# Editing a minibinder against a gammaproteobacterial transcriptional regulator

The target was a transcriptional regulator from Gammaproteobacteria, possibly a single domain of it.

Target sequence: MTDKKQLTEMDNAPKLWFTSGELAAIGKEKADDPTRYPEYKEMDIPTTAKGVRVRLESITALHPHFRKKNPNKRGDLYHIDAFKVILNTDEKELIKQNTLSSESADLNLLLEIYKSLSVEKRKVLLKNALTMKQEELD

Starting binder: SEEATDAIKDAMVKFVESGGSEEGENELEEALEESPDDDDIYKLLELLAEIYKEKGPEQVFLYMRALLVVADVFEDENKELAKKVYDIAISL

Nothing was measured in a lab: every structure was predicted, and each effect was judged from the computed interface.

## Round 1

The binder edits E30→I/V60→I left the modelled interaction about the same, so the starting design remained the baseline. Neither original residue had a steady target contact. I30, in helix 2, only grazed the target's G21, and I60, in helix 4, found no partner. The binder's E33 gained a hydrogen bond to target T19, with no evident benefit.

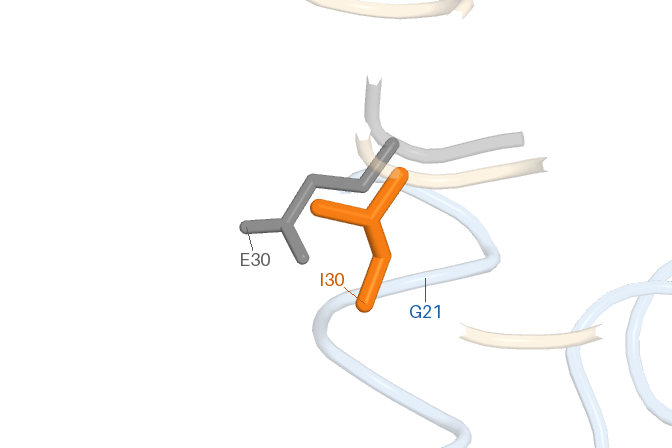
E30→I beside target G21, with the old side chain in gray, the new one in orange and the target in blue. Dashes in these pictures mark polar contacts in a single prediction; some don't hold up in repeat predictions, and the text doesn't count them.

## Round 2

S35→Q/F61→Q gave a predicted loss. Loop residue Q35 hydrogen-bonded to the backbone of the target's N72. In helix 4, however, F61 had rested against target K123 and L126, whereas Q61 hardly reached L126. The binder's P57 and M64 also lost their packing. A polar amide may suit this largely nonpolar contact poorly, though the edits were not separated.

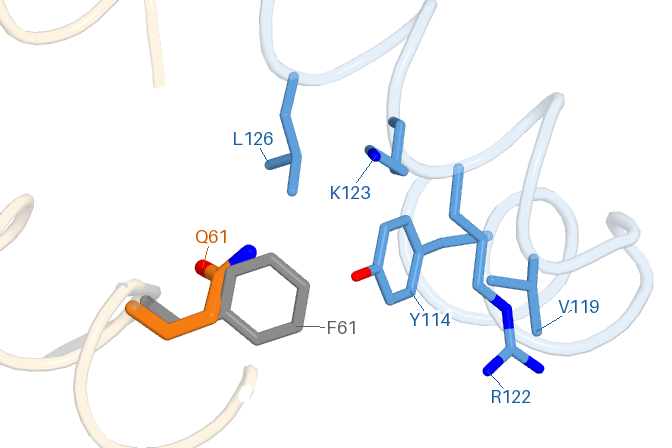
F61→Q with target Y114, V119, R122, K123 and L126.

## Round 3

D72→E made no appreciable difference to the prediction. The longer acid in helix 4 kept the salt bridge to the target's K50 and added one to K133. Meanwhile the binder's M64 and A89 lost packing contacts, which may have offset the new charge pair.

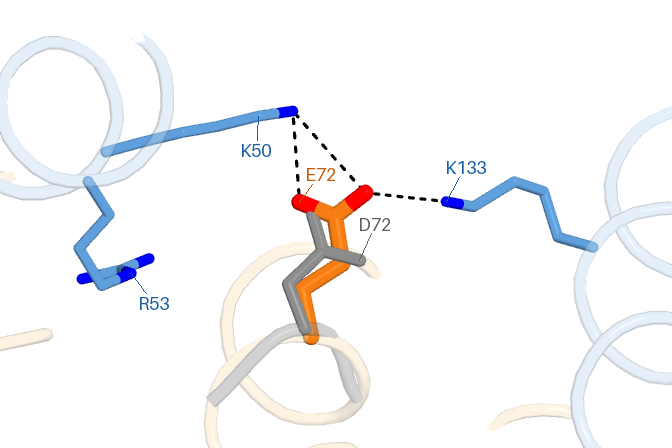
D72→E with target K50, R53 and K133.

## Round 4

With S35→V/P57→E/D72→E, the modelled interaction again held level. V35 packed against the target's R74, which serine had only brushed. E57 stayed against target V119 and added a salt bridge to K123, while E72 bridged K50 and K133. On the other side of the ledger, the binder's D38 lost its salt bridge and M64 its packing. The baseline stood.

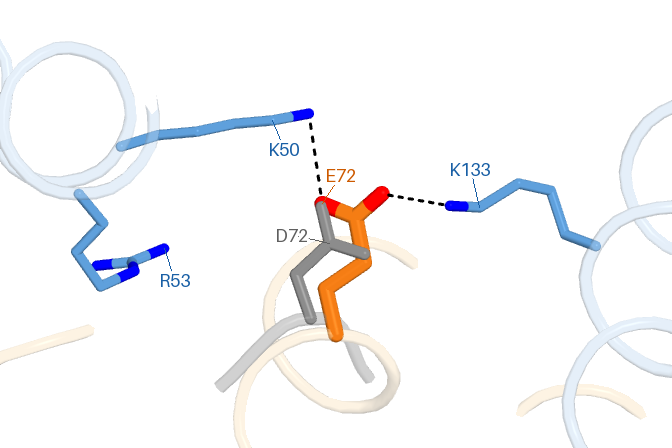
D72→E among target K50, R53 and K133.

## Round 5

The modelled interaction got weaker with E77→K/K83→R. E77, in helix 4, had formed a salt bridge with the target's K69, lain against R74 and hydrogen-bonded to the G75 backbone. Lysine kept none of this. R83, in helix 5, retained the bonds to target Q134 and D138 but shifted its packing from L137 to Q134. Placing a positive charge beside a basic target loop seems the likelier cause.

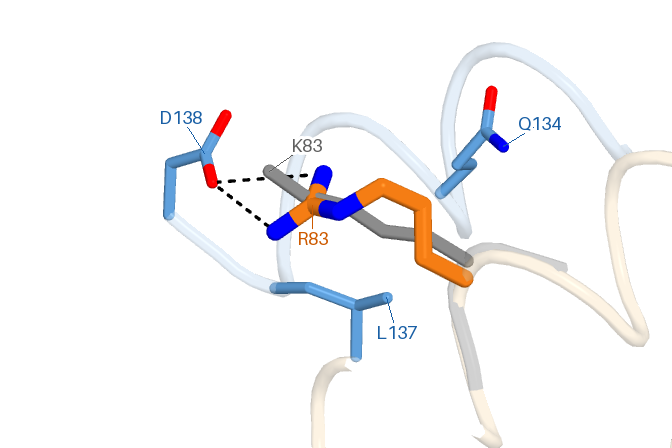
K83→R with target Q134, L137 and D138, the old binder laid onto the new pose.

## Round 6

E30→I/F74→L produced a predicted gain and became the baseline. I30 now packed on the target's G21, where a glycine leaves room for a hydrophobic neighbor, and the binder's E33 gained packing and a hydrogen bond with target T19. L74, in helix 4, lay against target R74 as phenylalanine had. E30→I had brought no gain alongside V60→I, so leucine or the combination may have mattered, but neither edit was tested alone.

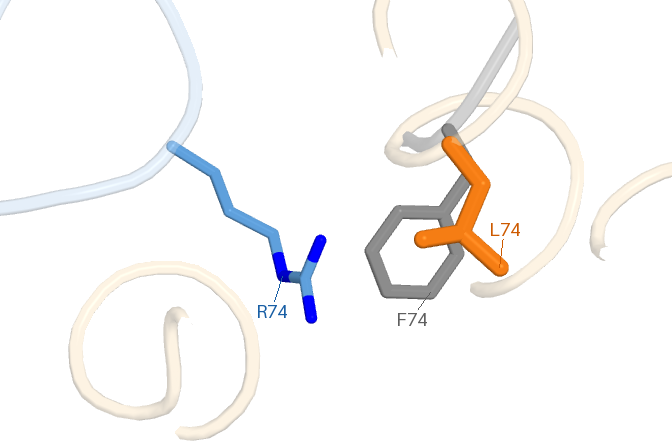
F74→L beside target R74.

## Round 7

I30→N/L74→N/Y86→D caused a large predicted loss, and the complex could no longer be placed reliably. I30 had covered the target's G21, L74 had lain against R74, and Y86, in helix 5, had spanned target L130, K133, Q134 and L137. Small polar side chains probably could not replace that packing, although each edit's share is unknown.

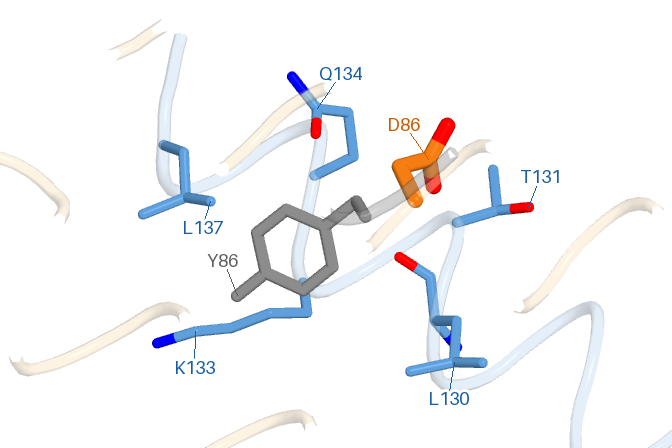
Y86→D with target L130, T131, K133, Q134 and L137.

## Round 8

E29→V made the modelled interaction stronger and was carried forward. In helix 2, glutamate had packed on the target's A49 and formed a salt bridge with R53. Valine kept only the packing. The salt bridge was evidently dispensable, perhaps because a compact nonpolar side chain sits against alanine without the cost of stripping water from a charge.

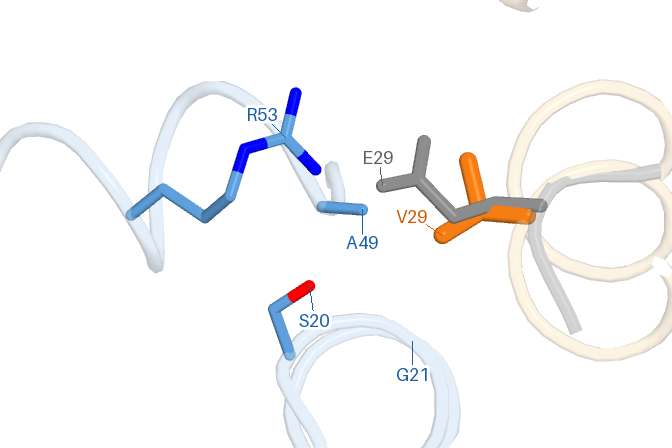
E29→V with target S20, G21, A49 and R53.

## Round 9

A large predicted loss followed L32→Q/D38→Y/Y86→T, with no dependable model of the complex. In the baseline, the backbone of L32 in helix 2 hydrogen-bonded to the target's R74, and D38 in helix 3 formed a salt bridge with that arginine. The edits removed this acid and the broad ring of Y86 together, and any of the three could have contributed.

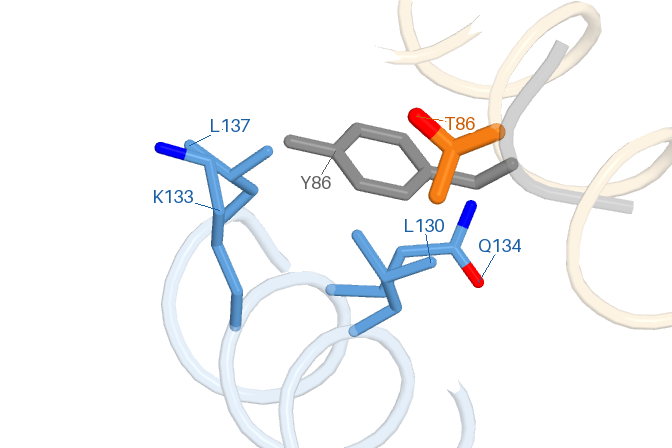
Y86→T with target L130, K133, Q134 and L137.

## Round 10

I30→E/L48→F left the modelled interaction much weaker. The restored glutamate still touched the target's G21, though the binder's E33 stopped packing on target T19. Position 48, in helix 3, had no steady target contact before or after. These small shifts do not explain so large a drop; the bulkier phenylalanine may have disturbed the binder's own packing.

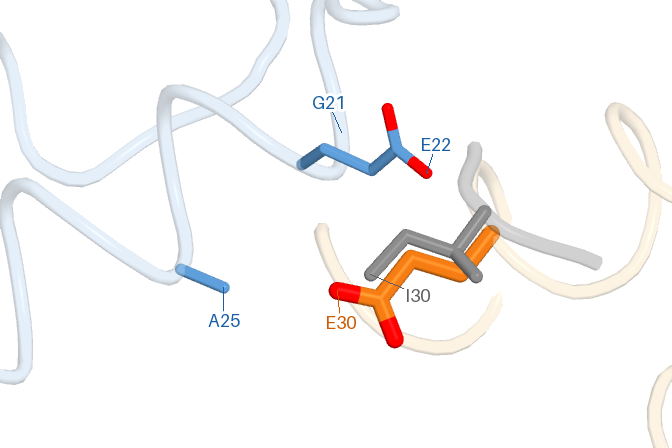
I30→E with target G21, E22 and A25.

## Round 11

S35→V/F61→I/D72→E brought a predicted gain, and all three edits entered the baseline. V35 kept serine's backbone hydrogen bond to the target's R74. I61 held on to target K123 and L126 but gave up V119, preserving a hydrophobic contact that glutamine had largely lost. E72 packed and paired with target K50 and exchanged R53 for K133. The binder's E22 and E23 also reached target K28.

S35→V and D72→E had been neutral alongside P57→E in round 4, but the baseline had since changed, so F61→I cannot take the credit alone.

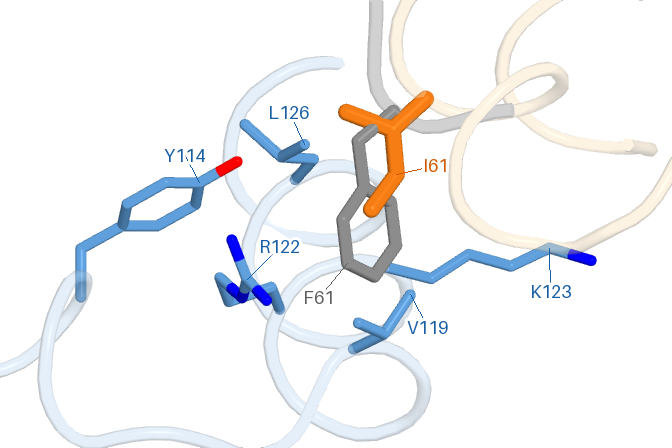
F61→I with target Y114, V119, R122, K123 and L126.

## Round 12

E23→L/V35→A/I90→L weakened the modelled interaction. L23, in helix 2, lost touch with the target's K28, as did the neighboring salt bridge from the binder's E22. A35 scarcely met target R74. In helix 5, L90 turned to target K127, leaving the L130 and T131 surface that isoleucine had covered. Each edit gave up a contact, so the cause remained open.

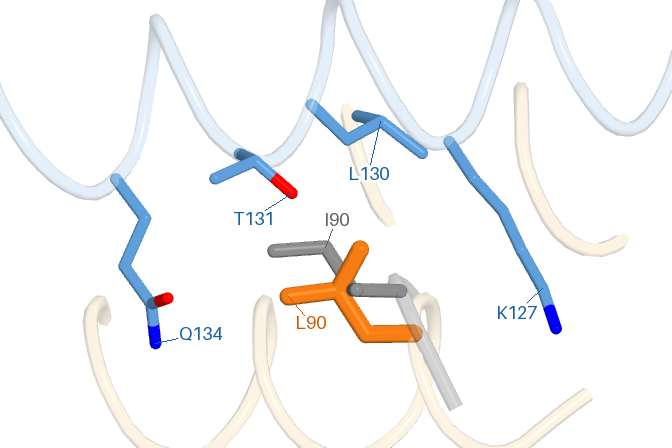
I90→L with target K127, L130, T131 and Q134.

## Round 13

The predicted loss from E58→M/K83→Y was large, and no trustworthy pose emerged. E58, in helix 4, had rested on the target's V119. K83 had packed on target L137, hydrogen-bonded to Q134 through the backbone and paired with D138. Tyrosine cannot supply that positive charge, a plausible cost, though methionine's part was not isolated.

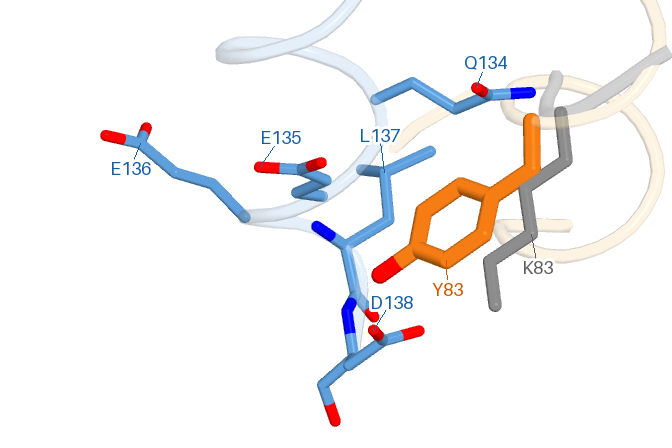
K83→Y with target Q134, E135, E136, L137 and D138, the variant laid onto the earlier design's pose.

## Round 14

E23→Q/I41→M/V73→I resulted in a predicted loss. Glutamine removed a like-charge approach to the target's D32, but it hardly touched K28, and the binder's E22 again lost its salt bridge there. M41 in helix 3 still only skimmed target R74, while I73 in helix 4 packed on it as valine had. Both replacements of E23 thus coincided with a looser hold on K28, though neither was made alone.

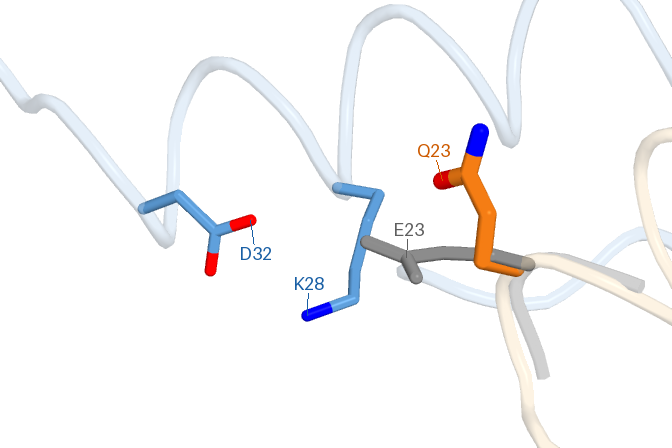
E23→Q with target K28 and D32.

## Round 15

E72→K alone made the modelled interaction far weaker and left the binder without a reliable placement. Glutamate had bridged the target's K50 and K133, with R53 nearby. Lysine presumably turned that attraction into repulsion, which fits the tolerance of both aspartate and glutamate here.

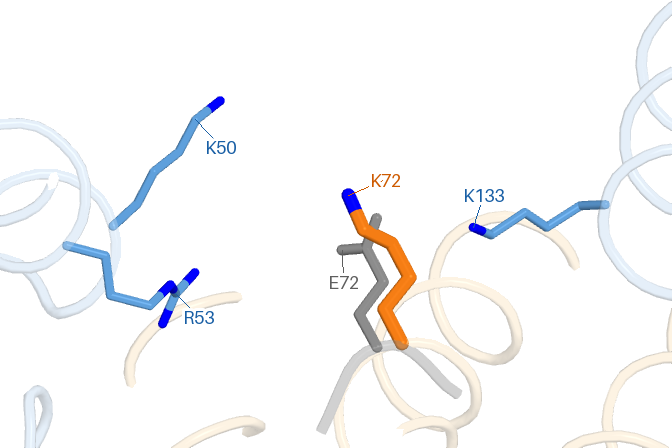
E72→K with target K50, R53 and K133.

## Round 16

N26→W/E58→W/K79→I led to a large predicted loss, with the pose too uncertain to read. N26, in helix 2, had packed on the target's A24 and hydrogen-bonded to the backbone of T47 and A49. Tryptophan is probably too bulky to reproduce that fit. E58 had touched target V119, and K79 in helix 5 had only grazed L137, but neither of their replacements could be excluded as a cause.

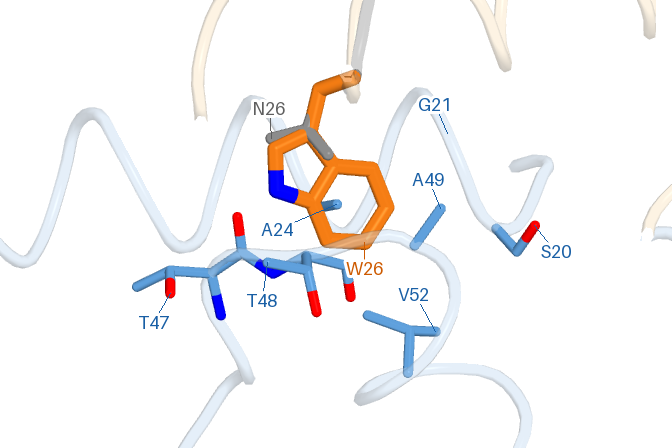
N26→W with target S20, G21, A24, T47, T48, A49 and V52, the variant laid onto the earlier design's pose.

## Round 17

With Y86→V, the modelled interaction got much weaker. Valine still reached the target's L130 and Q134 but not K133 or L137, and the binder's V60, M64 and E72 each lost some packing. Hydrophobicity alone was apparently insufficient: the site seems to need the ring's length and breadth, consistent with the losses when aspartate or threonine stood here.

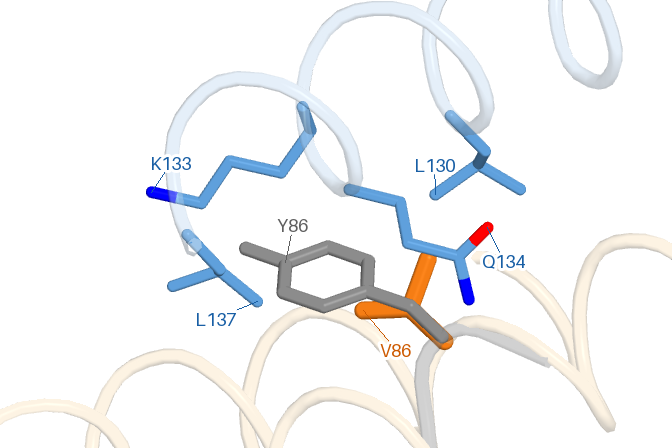
Y86→V with target L130, K133, Q134 and L137.

## Round 18

E25→Y gave a large predicted loss. In helix 2, glutamate had just brushed the target's T48, whereas tyrosine packed on both T48 and A49. Yet the binder's E23 came away from target K28, and N26 from A24. The ring may have nudged the helix out of position, though the contacts account only partly for the size of the drop.

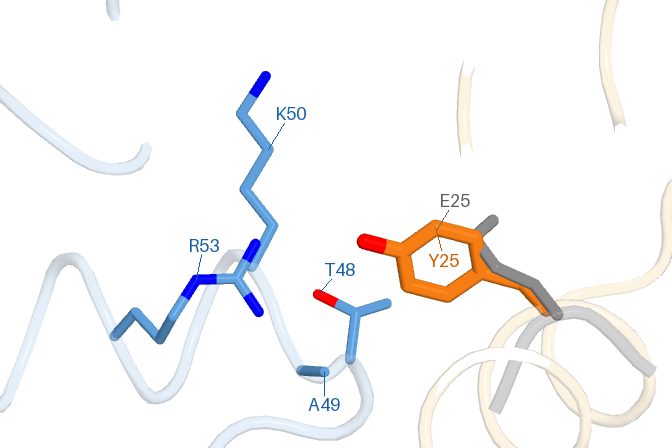
E25→Y with target T48, A49, K50 and R53.

## Round 19

V35→A made the modelled interaction weaker. The backbone hydrogen bond from this loop position to the target's R74 disappeared, the binder's P36 left target K73, and E77 switched its salt bridge from target R74 to K69. Since alanine has the same backbone atoms, the side chain probably acted through the loop's shape. This edit may also account for some of the loss in round 12.

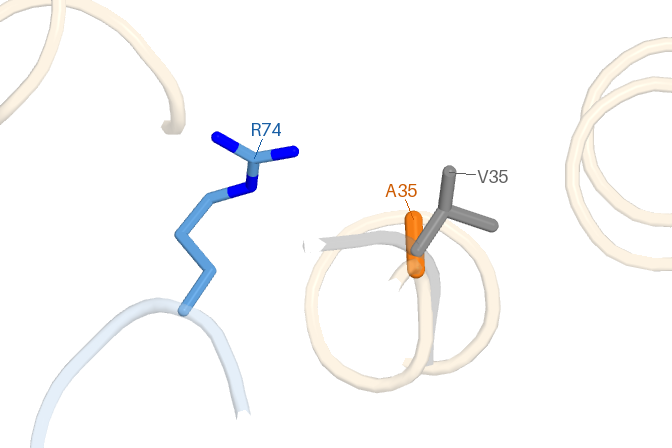
V35→A beside target R74.

## What the predictions favor

The best design came from round 11 and carried E29→V/E30→I/S35→V/F61→I/D72→E/F74→L. Its predicted interaction was far stronger than the starting binder's, and its interface was modelled with confidence.

Final binder: SEEATDAIKDAMVKFVESGGSEEGENELVIALEEVPDDDDIYKLLELLAEIYKEKGPEQVILYMRALLVVAEVLEDENKELAKKVYDIAISL

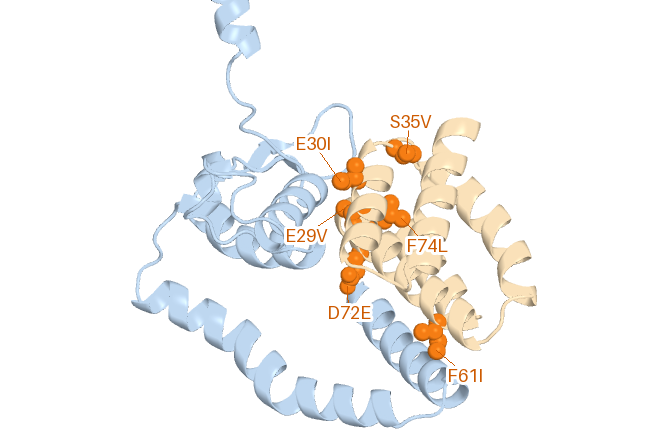
The whole final complex, with the target pale blue, the binder pale orange and the side chains changed from the start as orange spheres.

The clearest preferences came from single edits. The predictions favored the large ring of Y86 across the target's L130 to L137 stretch, an acid at binder position 72 between target K50 and K133, valine over glutamate at 29 against target A49, and valine over alanine at 35 beside target R74.

Grouped edits gave less certain support to hydrophobic side chains at binder positions 30, 61, 74 and 90, facing target G21, L126, R74 and L130 respectively. They also pointed to keeping the acids D38 and E77 by the target's basic loop, E23 by target K28, a positive residue at 83 by target D138, and the small amide of N26 against the target backbone.

The changes to avoid, by these predictions, were reversing the charge at binder position 72, shrinking Y86, putting a bulky ring at 25 and probably 26, and replacing hydrophobic contacts with small polar groups. An extra salt bridge or packing contact was no guarantee of a predicted gain, especially when neighboring contacts were lost.